The target was a PaaI family thioesterase from Nocardia.

Target sequence: MTITTEDVYALAPFVRTLGVEFDHIEPNRVTARLTHSAALSTTGGGLHGGAVMALADATAAVCAAVNGKPGALPATADSTTHFLCPITDVATAIAVPLRVSGRQVVVTVEVRNDVGNMCAHVVQTVHLISNHE

Starting nanobody, numbered sequentially along the chain: QVQLVESGGGLVQPRGSLRLSCAASGFTFGIIRMSWYRQAPGKEREMVSTIHVRTGSTNYSDSVKGRFTISRDNAKNTVYLHMNSLKPEDTAVYYCNAKLFNGNPWGQGTQVTVSS

Here is the predicted structure of the unmutated complex.
Amino acid sequence: MTITTEDVYALAPFVRTLGVEFDHIEPNRVTARLTHSAALSTTGGGLHGGAVMALADATAAVCAAVNGKPGALPATADSTTHFLCPITDVATAIAVPLRVSGRQVVVTVEVRNDVGNMCAHVVQTVHLISNHE
Amino acid sequence: QVQLVESGGGLVQPRGSLRLSCAASGFTFGIIRMSWYRQAPGKEREMVSTIHVRTGSTNYSDSVKGRFTISRDNAKNTVYLHMNSLKPEDTAVYYCNAKLFNGNPWGQGTQVTVSS
Repeated sequence: MTITTEDVYALAPFVRTLGVEFDHIEPNRVTARLTHSAALSTTGGGLHGGAVMALADATAAVCAAVNGKPGALPATADSTTHFLCPITDVATAIAVPLRVSGRQVVVTVEVRNDVGNMCAHVVQTVHLISNHE
Repeated sequence: QVQLVESGGGLVQPRGSLRLSCAASGFTFGIIRMSWYRQAPGKEREMVSTIHVRTGSTNYSDSVKGRFTISRDNAKNTVYLHMNSLKPEDTAVYYCNAKLFNGNPWGQGTQVTVSS
């Protein structure tokens, strides 16, 4: 059985509030989309940089969690984003693990626009929490 | 490690009622959703009902809508299947399943038999 967008929404209601949708969830690759709307706009009319970061964070968190021990939940420790171009329609996040260790996953996320240009590059360190910690 | 133990199965008359229980133990904090599946002899295992443990959101197969209710007791880490208006075609082994980010453990199953 595969993790669904509704599973992510149940764990993290903010992901639902943003409108992030997951297209592919496997240990080696997680993809998700966020469609631009007026509510997500920055001053220049494109997708707000905070929304781009939130899309990348959610995608990286799921990527880390599916690389952990059964039941581990993700907690972001660090995130660095480089914004490379504006996004005006659909943002697609592609997360892949760089380093998987017992309690930590380092994830890269590329955020691409509707024509495939990389508009943000993210490196995120995600801790894996495995009970009442 | 998450362990699931079903109970409450048995023999019941048509139009009767049963309550199944699934007690979860071990590493339960990471459980995203819990589900009931069933498997009749010679048939594939099929979803009956599911519940997301944090929101309480539920879903049912068409064959059981209006007759079965899934519920959860958070304090006991236990999920119930309340089965009403039972029919002979509900006869099956009922399995509890949990979904985690990395894993989907199953219980051993409990037999429900509705007399014809």

All structures and binding outcomes here were computed predictions, and none was measured in an experiment.

## Design 1: F101I

We begin in the binder's CDR3 with F101I. Phe101 sat in a hydrophobic patch of target residues Ile3, Leu11, Val62, Ala65 and Leu73. The calculation disfavored the substitution, so the starting nanobody remained the current lead. Isoleucine gained target Val66 and a backbone hydrogen bond to Gly71, but lost Val62 and Leu73. Its branched side chain probably filled the patch less well than a flat ring.

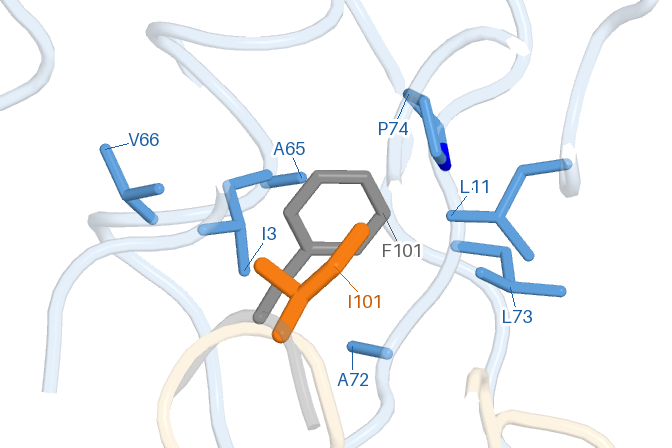
F101I near target Ile3, Leu11 and Leu73, with the old side chain gray, the new one orange and target residues blue. Each close-up shows one of several predicted models, with close polar atoms joined by dashes; the text counts only contacts that most of the models share.

## Design 2: F101L

What about leucine in place of that same ring? F101L was predicted to impair binding severely. The binder could no longer be placed reliably, suggesting that hydrophobicity alone was not enough here.

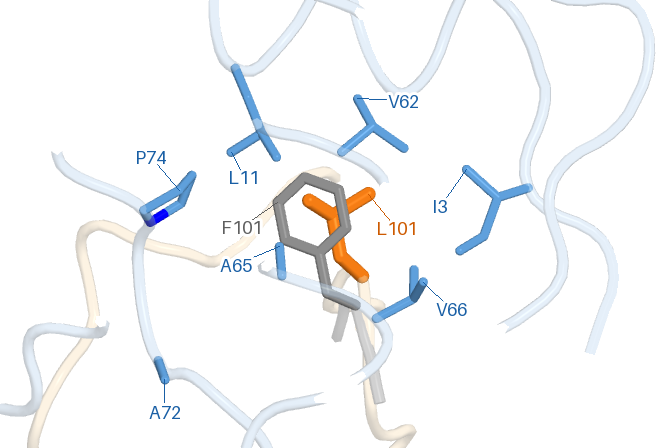
F101L with target Ile3, Leu11 and Val62.

## Design 3: L100Y and N104P

Next came a CDR3 pair, L100Y and N104P. Leu100 rested against target Gly71, and Asn104 grazed target Met1. The modelled interaction got much weaker, and no dependable arrangement emerged. Tyrosine may have crowded the target backbone, or proline may have bent the loop, but we cannot separate the two.

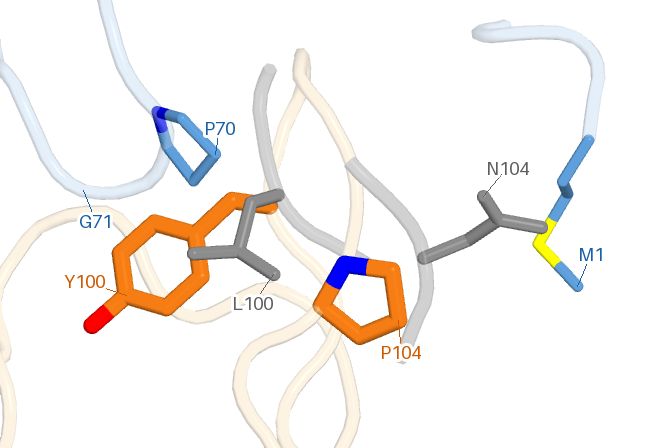
L100Y and N104P with target Met1, Pro70 and Gly71.

## Design 4: R54W

Over in CDR2, R54W replaced an arginine lying against target Leu11. This was predicted to destabilize the complex. The binding geometry became uncertain, so we can only guess that a rigid indole fitted less easily than flexible arginine.

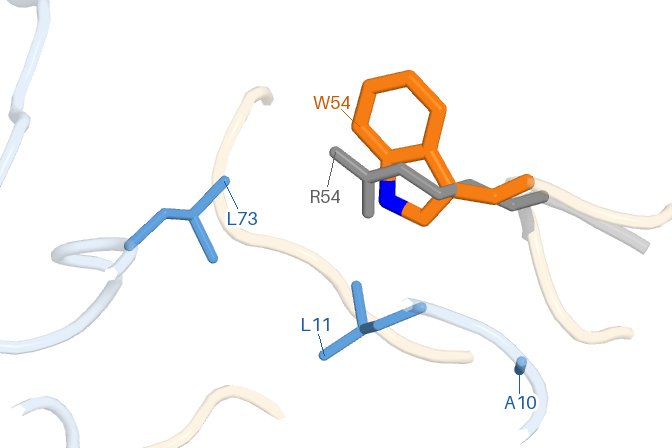
R54W beside target Ala10 and Leu11.

## Design 5: R33H and L100S

This design combined R33H in CDR1 with L100S in CDR3. Arg33 formed a salt bridge with target Asp7, while Leu100 met target Gly71. The calculation strongly disfavored the pair and gave no trustworthy placement. Histidine, shorter and mostly neutral, would struggle to keep that salt bridge, though serine may also have contributed.

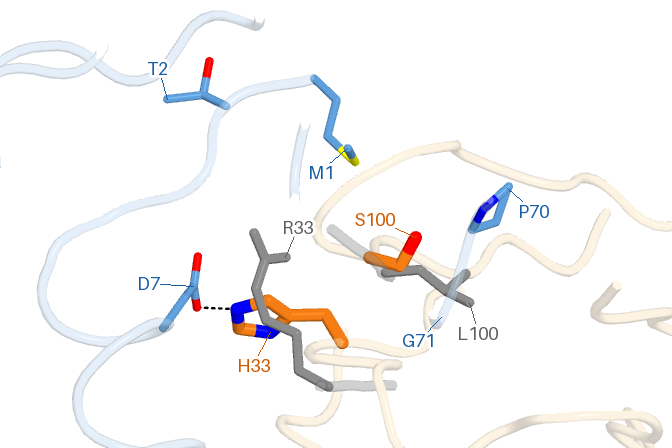
R33H and L100S with target Asp7, Pro70 and Gly71.

## Design 6: F27Q

Now consider F27Q in CDR1, where the phenylalanine leaned on target Gly71, Ser130 and Asn131. The substitution was predicted to improve binding, and this design became the current lead. Glutamine only brushed that surface, while binder Phe29 gained contact with target Asn131 and binder Leu100 left target Gly71. A flexible polar side chain may have suited these loops better and let Phe29 settle in.

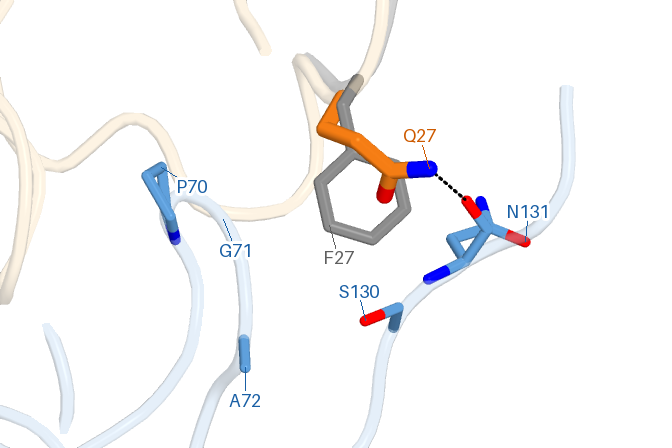
F27Q near target Gly71, Ser130 and Asn131.

## Design 7: I32N

With Gln27 carried forward, I32N changed a CDR1 residue nestled against target Asp7 and Leu11. The modelled interaction weakened sharply. No reliable contacts could be read, but a polar amide was probably a poor partner for the target's leucine.

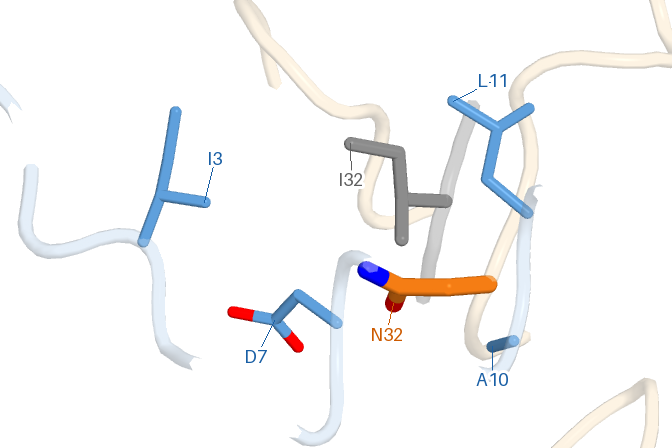
I32N with target Asp7, Ala10 and Leu11.

## Design 8: N102F

Back in CDR3, N102F replaced an asparagine hydrogen-bonded to the backbone of target Gly68. It was heavily disfavored by the calculation, and the binder's position was left unresolved. A phenyl ring cannot make that bond, and it may also have been too bulky.

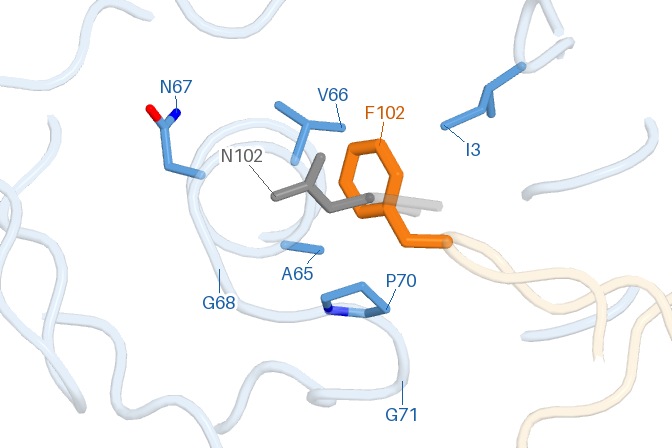
N102F near target Ala65, Val66 and Gly68.

## Design 9: H52T

H52T altered a CDR2 histidine that hydrogen-bonded to target Asp7 and lay against Ala10. It was predicted to destabilize the complex greatly. Threonine only skimmed Ala10 and made no bond to Asp7. Nearby, binder Arg33 and Thr55 lost packing, while binder Lys99 shifted toward target Thr2 and Asp7. Threonine was probably too short to do histidine's job.

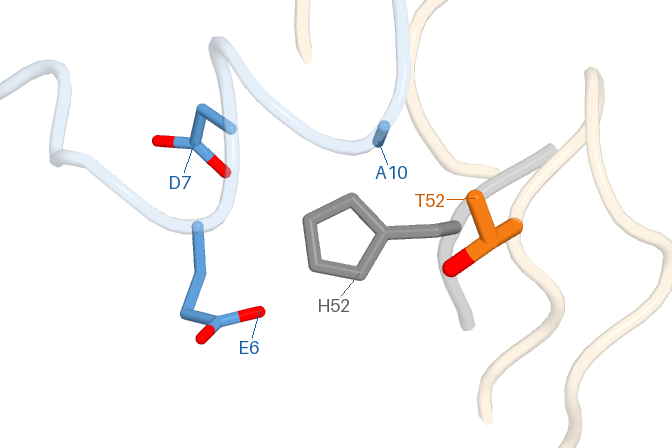
H52T with target Glu6, Asp7 and Ala10.

## Design 10: H52K and N102Y

H52K and N102Y then changed the binder's hydrogen-bond partners for target Asp7 and Gly68 together. Predicted binding was badly impaired, with no well-defined complex to inspect. Losing either polar contact could explain it, as the single substitutions at these positions suggested.

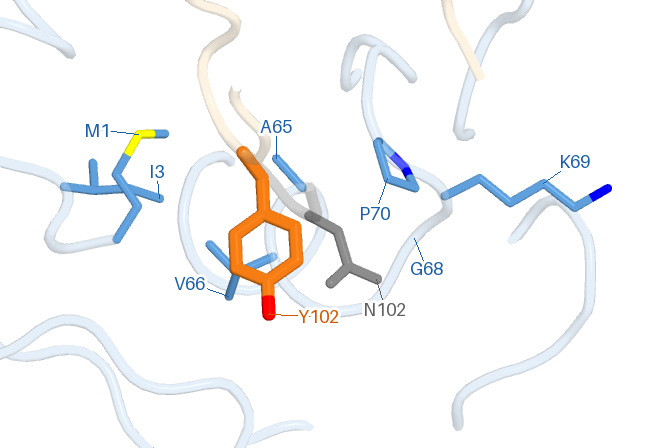
N102Y beside target Ala65, Val66 and Gly68.

## Design 11: G103A

G103A added a methyl group to a CDR3 glycine that had no consistent contact with the target. The modelled interaction got stronger, making this the current lead. Alanine itself only grazed target Pro70, so look at the rest of the binder. Leu100 regained target Gly71, Phe101 made a backbone hydrogen bond to that glycine while leaving target Val62, and His52 reached target Glu6. Alanine may have steadied the loop in a useful shape.

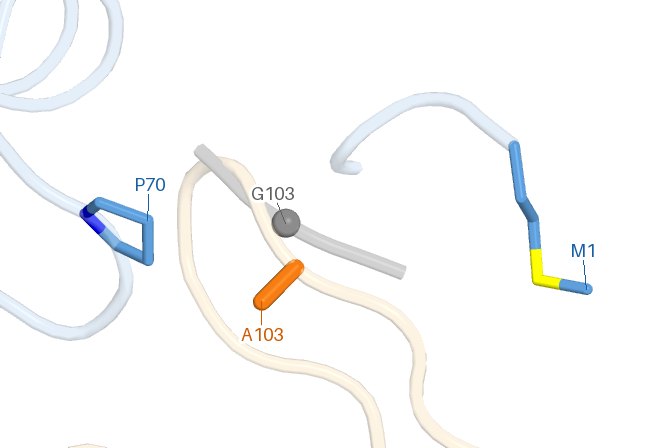
G103A with target Met1 and Pro70.

## Design 12: G30F

On the lead carrying Gln27 and Ala103, G30F replaced a CDR1 glycine in light contact with target Gly71 and Leu73. The calculation disfavored it by a wide margin and could not settle on a placement. There was probably no room for a ring, or the loop needed glycine's flexibility.

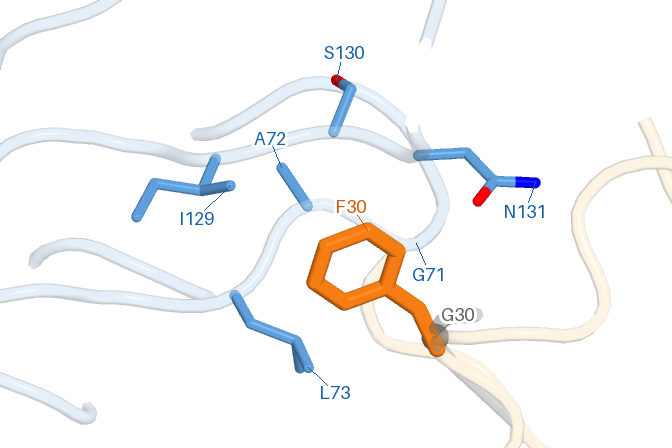
G30F laid onto the earlier design's pose, near target Gly71, Leu73 and Ile129.

## Design 13: F101W

We return to binder Phe101 with F101W. By now it touched target Ile3, Leu11, Ala65, Val66 and Leu73, with its backbone bonded to Gly71. Tryptophan was predicted to impair binding greatly. It reached target Val62 but lost Val66, Leu73 and the Gly71 bond, and binder Asn102 lost a hydrogen bond to target Ala65. The larger ring apparently displaced the loop.

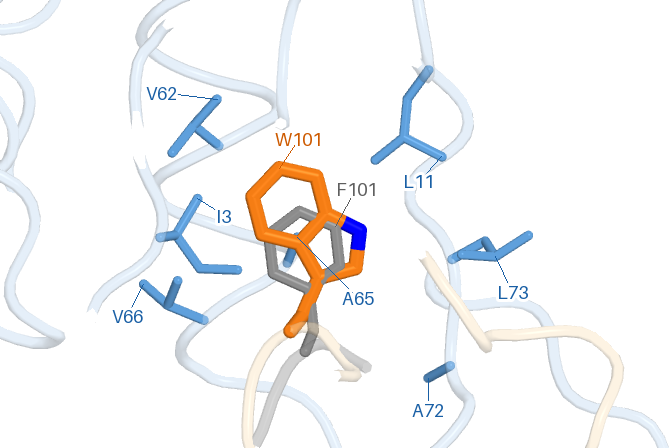
F101W among target Ile3, Leu11, Val62 and Ala65.

## Design 14: T55G

T55G removed a CDR2 side chain that rested on target Ala10. The calculation favored it, and it joined the current lead. Glycine made no lasting contact, and the only gain was binder Lys99 settling against target Met1. Those contacts hardly explain the result, although glycine might have eased the CDR2 turn.

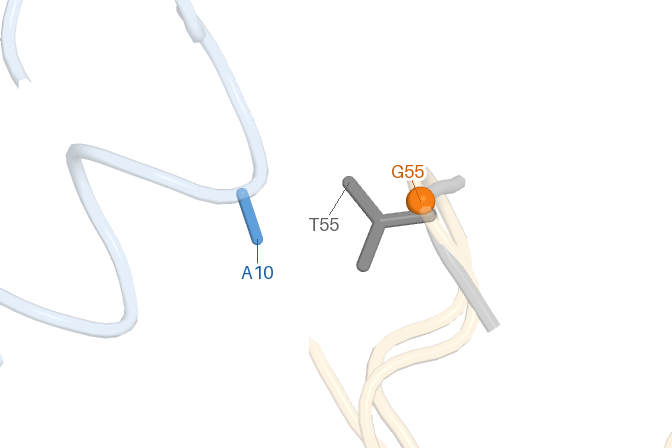
T55G beside target Ala10.

## Design 15: K99R

With Gly55 retained, K99R changed a CDR3 lysine that touched target Met1 and Ile3 and hydrogen-bonded to the Met1 backbone. The modelled interaction got weaker. Arginine kept only Ile3. The loop found some new contacts but lost its hydrogen bonds to target Gly71 and Ala65, suggesting that the broader guanidinium group shifted it.

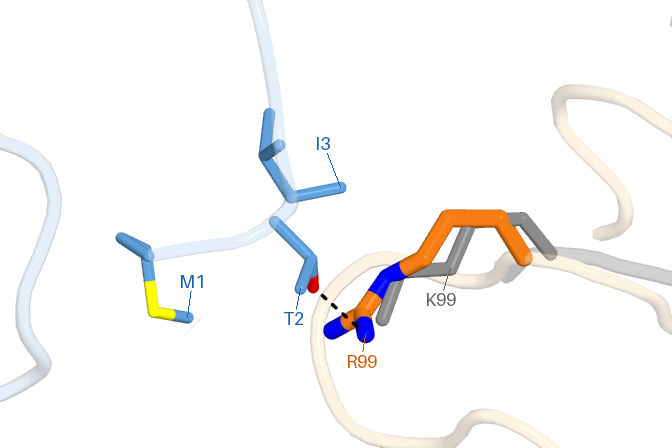
K99R with target Met1, Thr2 and Ile3.

## Design 16: F29Y and F101Y

F29Y and F101Y each added a hydroxyl to a binder ring. Phe29 lay against target Leu73, Ile129, Ser130 and Asn131, and Phe101 occupied its hydrophobic patch. The pair was predicted to destabilize the complex severely. Both tyrosines kept their packing partners, but target Gly71 lost its contacts with binder positions 100 and 101. Burying a hydroxyl may have been costly at either site.

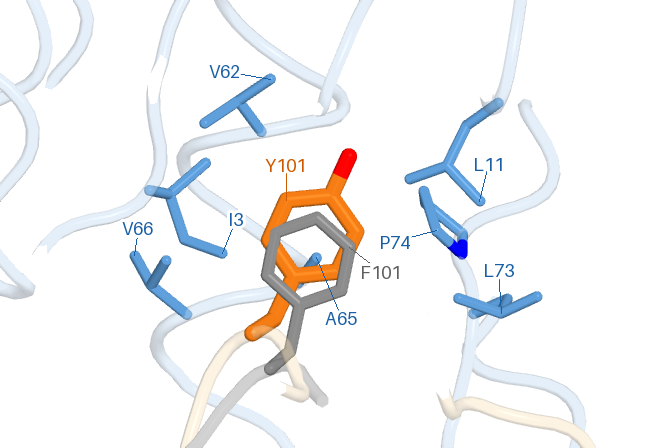
F101Y among target Ile3, Leu11, Val66 and Leu73.

## Design 17: K99L and N104D

K99L and N104D changed CDR3 near the target's N terminus. Lys99 touched target Ile3 and hydrogen-bonded to Met1, which binder Asn104 also contacted. Together the substitutions were predicted to stabilize the complex, and both entered the current lead. Leucine kept the packing without the hydrogen bond, and aspartate stayed against Met1. Leucine may have suited these nonpolar neighbors, or aspartate the positive N terminus, but neither was tested alone.

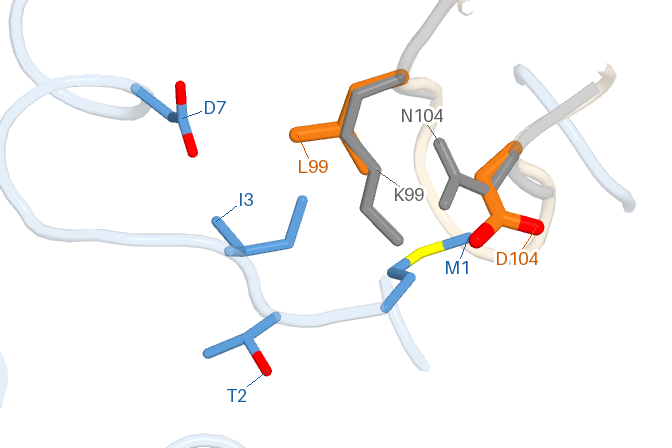
K99L and N104D with target Met1, Thr2, Ile3 and Asp7.

## What the predictions favored

The best design overall carried F27Q, T55G, K99L, G103A and N104D. Its interface was modelled with confidence, and the calculation favored it far above the start.

Final sequence: QVQLVESGGGLVQPRGSLRLSCAASGQTFGIIRMSWYRQAPGKEREMVSTIHVRGGSTNYSDSVKGRFTISRDNAKNTVYLHMNSLKPEDTAVYYCNALLFNADPWGQGTQVTVSS

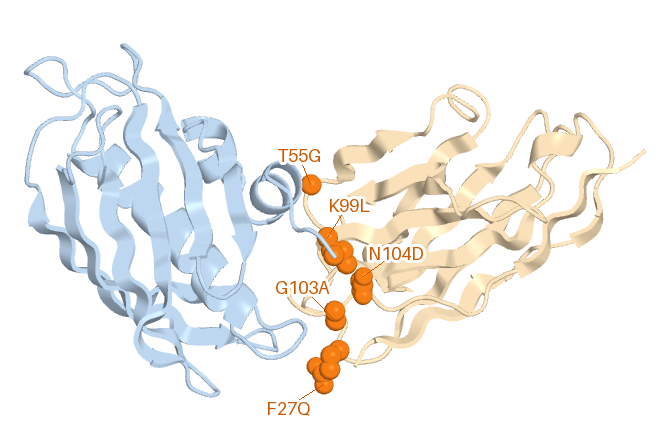
The final complex, with the target pale blue, the binder pale orange and side chains that differ from the start as orange spheres.

So what did this target want from a binder? The predictions favored phenylalanine at binder position 101, against target Ile3, Leu11, Ala65, Val66 and Leu73. Around it, the preferred design kept nonpolar side chains: Phe29 against target Leu73 and Ile129 through His132, Ile32 against target Leu11, Leu99 against target Met1 and Ile3, and Leu100 against target Gly71.

They also favored keeping specific polar partners. Binder Arg33 and His52 engaged target Asp7, and binder Asn102 bonded to the target backbone at Ala65 and Gly68. At the binder's margins, the calculation preferred glutamine at 27, glycine at 55, alanine at 103 and, together with Leu99, aspartate at 104.

The substitutions to avoid, by these predictions, were aliphatic or larger residues at 101, aromatic rings at 30 or 102, tryptophan at 54, asparagine at 32, threonine at 52 and arginine at 99. Positions 29, 33, 100 and 104 changed only in pairs, so their individual needs remained less certain.